User: How does an antibody hold a site that mixes exposed hydrophobic side chains, a strand with backbone hydrogen bonds to offer, and a charged helix? The target is a bacterial UDP-N-acetylglucosamine kinase.

Target: MILLVSGATHTGKTVLAQKLIKQTSYSCLSIDLLKMGLIRSGTTELSVSDDGALRPFLWKIVKEIIKTAIENRQNLIVEGIYIPFDWQNDFSEDMLGQIKSYFIVMSKDYIENHFEDIKKFA

Starting Fv: VH: EVQLVQSGAEVKKPGASVKVSCKASGYISSEDIIHWVRQAPGQGLEWIGGILLGDGETIYRRKFQGRVTMTADTSTSTVYMELSSLRSEDTAVYYCARSGDDLKVYWGQGTLVTVSS VL: DVQVTQSPSSLSASVGDRVTITCRSSQSNPNQIVLSPPSWYLHKPGKAPQLLIYEGSKRASGVPDRFSGSGSGTDFTLTISSLQPEDFATYYCMQYGPLPLTFGQGTKVEIK

Expert: The heavy chain surrounds target Phe85 and pairs acidic residues with target Arg55, while light CDR1 runs along the strand. All structures and binding changes here are computed, not measured. Numbering is sequential along each chain; antibody residues are marked heavy or light, and the rest are the target's.

User: Tell me if heavy Glu57Met compromises binding.

Expert: Yes, predicted binding is compromised. Methionine still lies against Pro84 and Phe85, but gives up glutamate's salt bridge to Arg55 and hydrogen bond to the Phe85 backbone. Those apparently outweigh any repulsion from nearby Asp86.

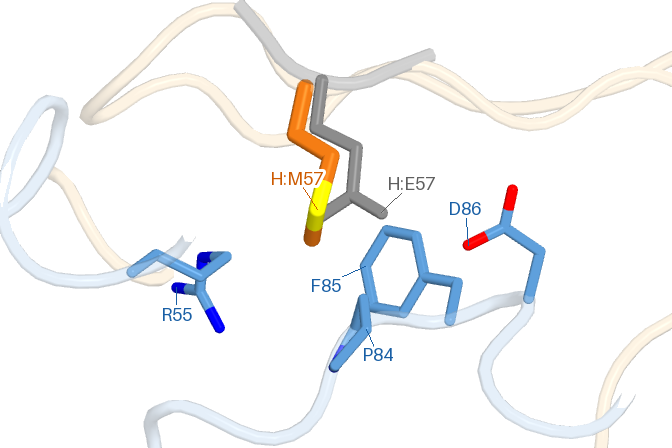
Heavy Glu57Met, old side chain gray and new orange, with target Arg55, Pro84, Phe85 and Asp86 in blue. Here and below, any dashes link polar atoms that lie close in one sampled model; some don't hold up in repeat predictions, and the text doesn't count them.

User: Should light Asn29Tyr go into affinity maturation?

Expert: No, it is predicted to undermine binding. Asparagine only grazes Gln88, and tyrosine finds no lasting partner, so the local contacts leave this unexplained.

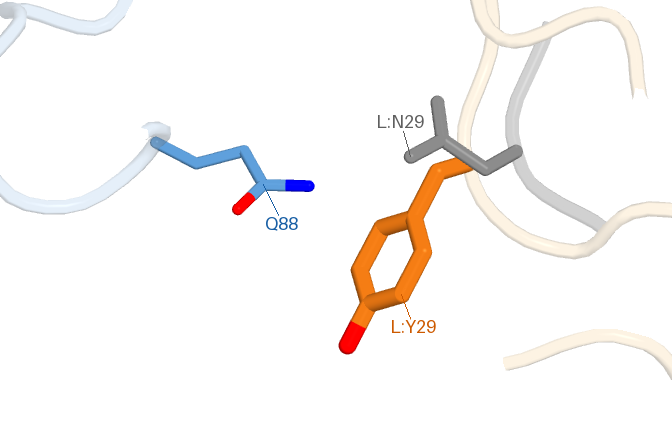
Light Asn29Tyr with target Gln88.

User: True or false: heavy Glu57His with light Leu35Tyr would favor binding.

Expert: False; the pair is expected to disfavor it, and no reliable pose emerges. It removes the acid facing Arg55 and a leucine nestled among Tyr102, Ile104, Met106 and Ile118. Either could be responsible.

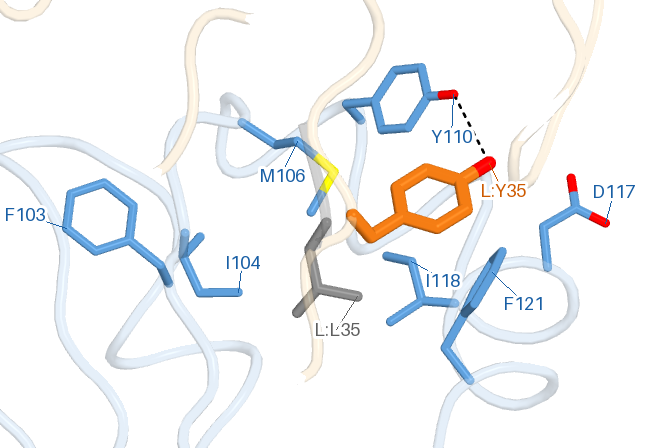
Light Leu35Tyr with target Ile104, Met106, Ile118 and their neighbours.

User: Categorise light Pro37Phe: affinity-enhancing, reducing or neutral.

Expert: Neutral, as modelled. Both rings rest on Met106 and Tyr110, so the larger one seems to add little. The starting Fv remains the working design.

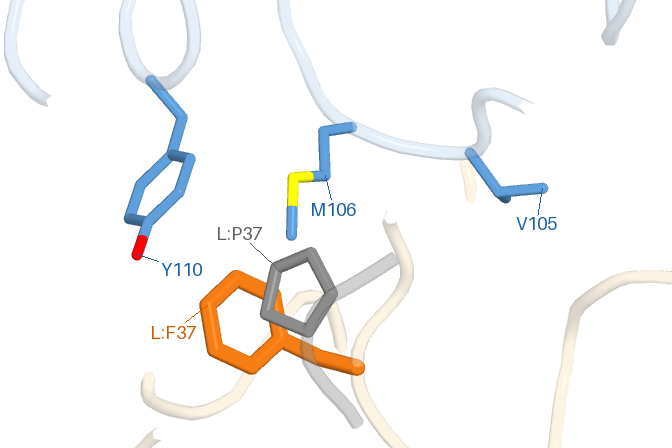
Light Pro37Phe with target Val105, Met106 and Tyr110.

User: Does light Tyr96Arg compromise binding?

Expert: It doesn't; predicted binding strengthens, and this candidate becomes the working design. Both residues touch Val105 from light CDR3. Arginine's hydrocarbon stem may stand in for the ring, but that does not explain the gain.

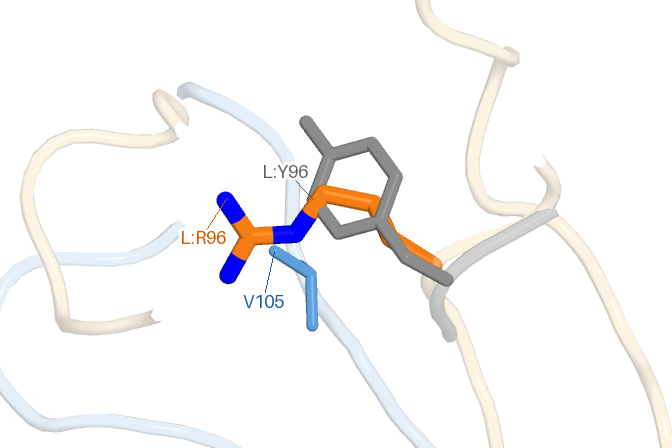
Light Tyr96Arg with target Val105.

User: Should light Asn31Phe with light Gln32Asn go forward?

Expert: No, computed binding falls sharply. Light residue 31 keeps its backbone bond to Ser101 and now reaches Leu96, while light residue 32 goes from brushing Ser101 to hydrogen bonding with it. These added contacts give no reason for the loss.

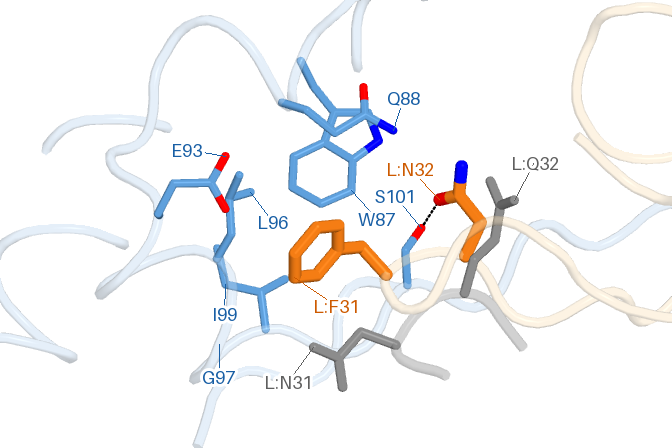
Light Asn31Phe and Gln32Asn with target Gln88, Leu96, Ser101 and their neighbours.

User: True or false: relative to the working design, heavy Leu52Asp with light Pro98Ile would favor binding.

Expert: False; predicted binding is weaker. The leucine lies against Arg55 and Phe85, whereas the short, charged aspartate holds neither. Light residue 98 skims Phe103 either way. Lost packing is a plausible cause, though neither mutation is isolated.

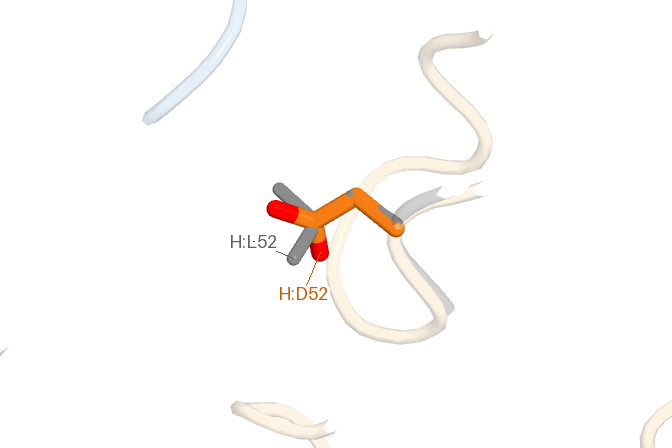
Heavy Leu52Asp, with the old binder overlaid on the new pose and no target residue near enough to draw.

User: How would you categorise light Ser36Lys?

Expert: Strongly affinity-reducing, by prediction. Serine hydrogen bonds to the Val105 backbone, and lysine may be too long to sit so near the strand. This candidate has no dependable pose to confirm that.

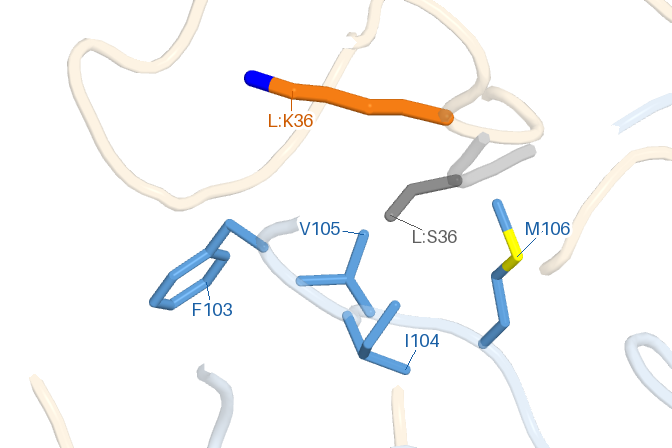
Light Ser36Lys with target Phe103, Ile104, Val105 and Met106.

User: Tell me if heavy Leu52Ile with heavy Leu103Gln compromises binding.

Expert: Yes, severely in the prediction. The first shifts a branch point beside Arg55 and Phe85; the second puts an amide where leucine meets Val105, Met106 and Ser107. The new pose is too uncertain to apportion blame.

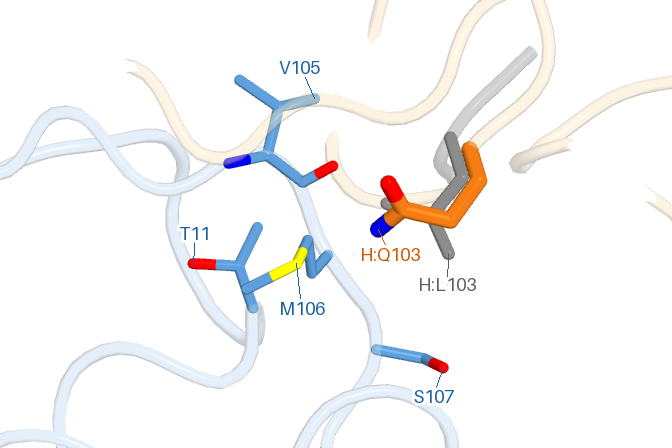
Heavy Leu103Gln with target Thr11, Val105, Met106 and Ser107.

User: Does heavy Glu31Tyr belong in the maturation round?

Expert: It is optional; predicted binding is about the same, so glutamate stays. Tyrosine keeps the packing on Thr9 and Ile81 and trades hydrogen bonds with Thr9 for one with Asp51, apparently an even exchange.

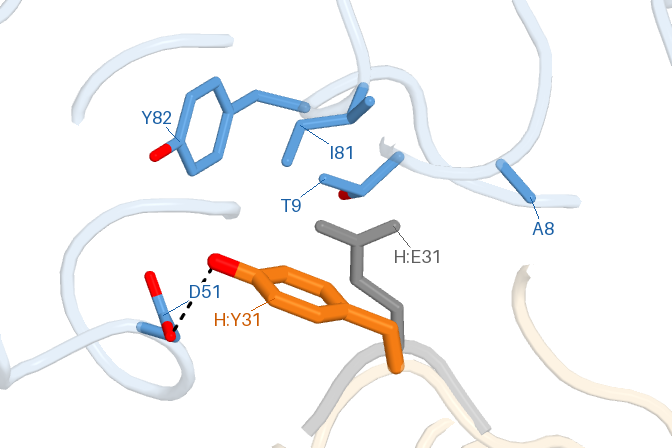
Heavy Glu31Tyr with target Thr9, Asp51 and Ile81.

User: True or false: heavy Gly54His would favor binding.

Expert: False; it is modelled to disfavor it. Glycine hardly meets Gly52, while histidine leans on Asp51, which loses its hydrogen bond from heavy Ser30. Heavy Leu52 also leaves Arg55, so the added bulk may unsettle its neighbours.

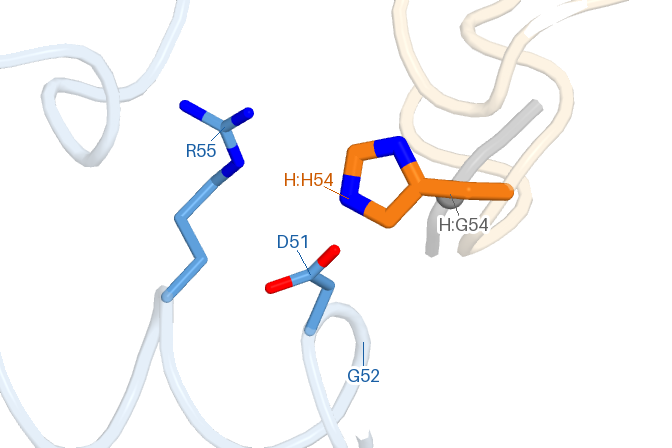
Heavy Gly54His with target Asp51, Gly52 and Arg55.

User: Is heavy Ile33Phe affinity-enhancing, reducing or neutral?

Expert: Reducing, by a large predicted margin. Both side chains contact Phe85, but heavy Glu31 loses its bond to the Thr9 backbone. The bigger ring may fit only by shifting heavy CDR1.

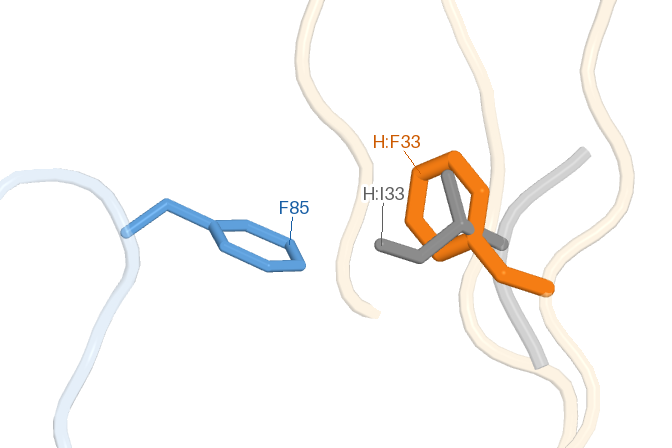
Heavy Ile33Phe with target Phe85.

User: Tell me whether heavy Glu57Pro compromises binding.

Expert: Yes, expected binding drops steeply. Proline merely brushes Arg55, losing glutamate's salt bridge and its hold on Pro84 and Phe85. Heavy Leu52 comes off Phe85 too, suggesting that the rigid ring distorts heavy CDR2.

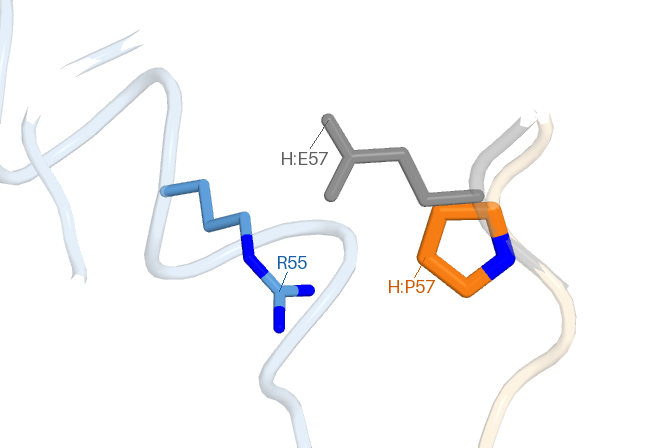
Heavy Glu57Pro with target Arg55, the old binder overlaid on the new pose.

User: Should light Leu99Thr go into affinity maturation?

Expert: Yes, it is predicted to boost binding and joins the working design. Threonine retains leucine's contact with Phe85, while light CDR1 gains hydrogen bonds to Ser101 and Gln88. The smaller residue may let the light chain settle better.

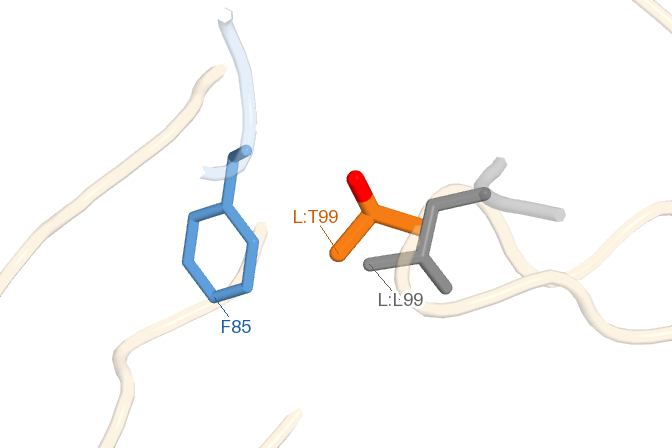
Light Leu99Thr with target Phe85.

User: True or false: light Ser36Phe would favor binding.

Expert: False; computed binding is far weaker. In the current working design serine sits against Val105, and so does phenylalanine. As with lysine, size is the likely problem, though the contacts do not show it directly.

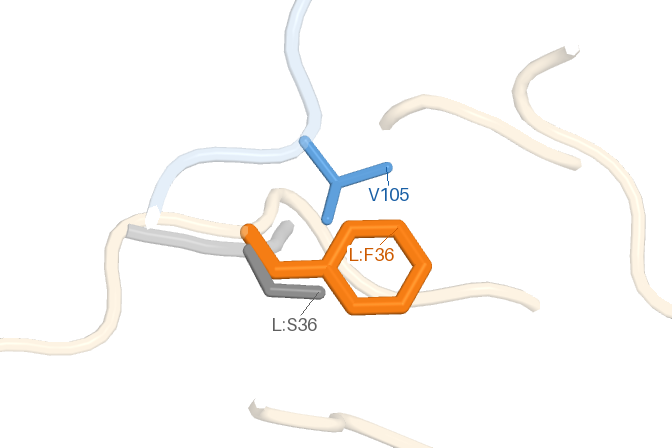
Light Ser36Phe with target Val105.

User: Categorise light Pro30Asn with light Ser36Thr.

Expert: Affinity-reducing, as predicted. Light residue 30 only grazes Lys100 in either form. Threonine keeps the Val105 contact and hydrogen bonds to its backbone, but light Leu35 loses its own backbone bond there. The extra methyl or the loss of proline's stiffness could disturb the strand pairing.

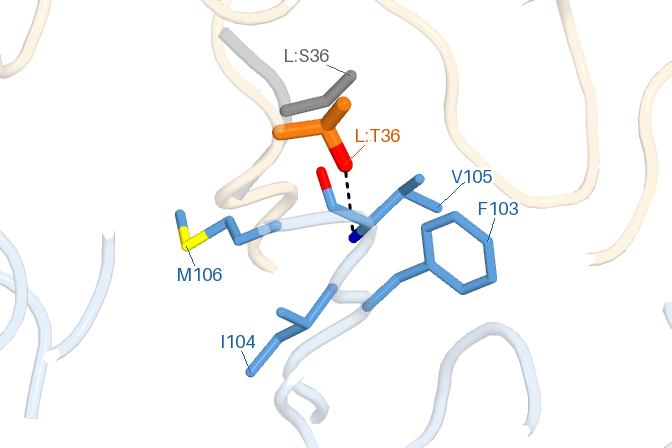
Light Ser36Thr with target Phe103, Ile104, Val105 and Met106.

User: Does heavy Leu52Arg with heavy Asp101Glu compromise binding?

Expert: It doesn't; the pair strengthens predicted binding and is kept. Arginine preserves leucine's packing on Arg55 and Phe85, despite placing like charges together. In heavy CDR3, aspartate's contact with His10 gives way to glancing touches on Ala8 and Thr9. The contacts do not explain the gain, and neither mutation can claim it alone.

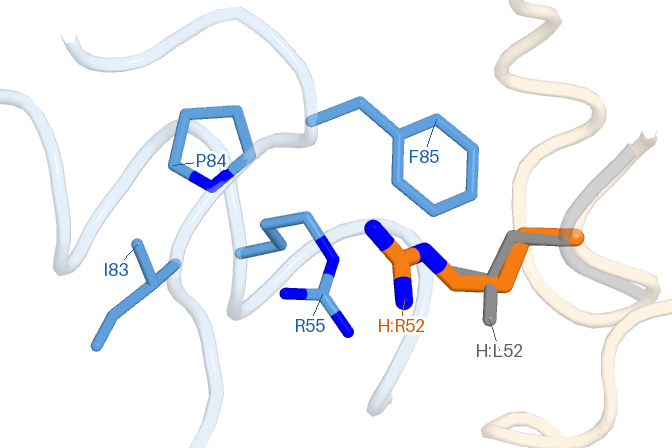
Heavy Leu52Arg with target Arg55, Ile83, Pro84 and Phe85.

User: Which candidate ranks highest overall?

Expert: The one carrying light Tyr96Arg, light Leu99Thr, heavy Leu52Arg and heavy Asp101Glu. Its modelled interface is confident, and its predicted binding is far better than the starting Fv's.

Final Fv: VH: EVQLVQSGAEVKKPGASVKVSCKASGYISSEDIIHWVRQAPGQGLEWIGGIRLGDGETIYRRKFQGRVTMTADTSTSTVYMELSSLRSEDTAVYYCARSGEDLKVYWGQGTLVTVSS VL: DVQVTQSPSSLSASVGDRVTITCRSSQSNPNQIVLSPPSWYLHKPGKAPQLLIYEGSKRASGVPDRFSGSGSGTDFTLTISSLQPEDFATYYCMQRGPTPLTFGQGTKVEIK

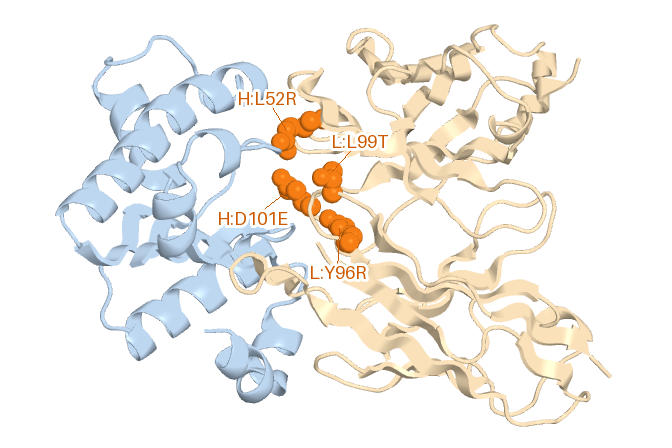
The final complex, target pale blue and binder pale orange, with mutated side chains as orange spheres.

User: What does this target want from a binder?

Expert: The predictions favor enclosing Phe85 with moderately sized side chains: heavy Ile33, heavy Ile59 and light Thr99. Heavy position 52 appears to need enough reach to touch both Phe85 and Arg55. Acids suit the rim, where heavy Glu31 and heavy Asp55 pair with Arg55 in the final complex and heavy Glu57 bonds to the Phe85 backbone.

Along the strand from Ser101 to Val105, they favor backbone pairing through light residues 31, 33 and 35, with a small serine at light 36. Light Ile33, light Leu35, light Pro37 and heavy Leu103 cover the adjoining hydrophobic surface, and arginine is preferred to tyrosine at light 96.

They argue against bulk at light 36, heavy 33 and heavy 54, and against removing the acid at heavy 57. Extra contacts alone are a poor guide to predicted affinity here.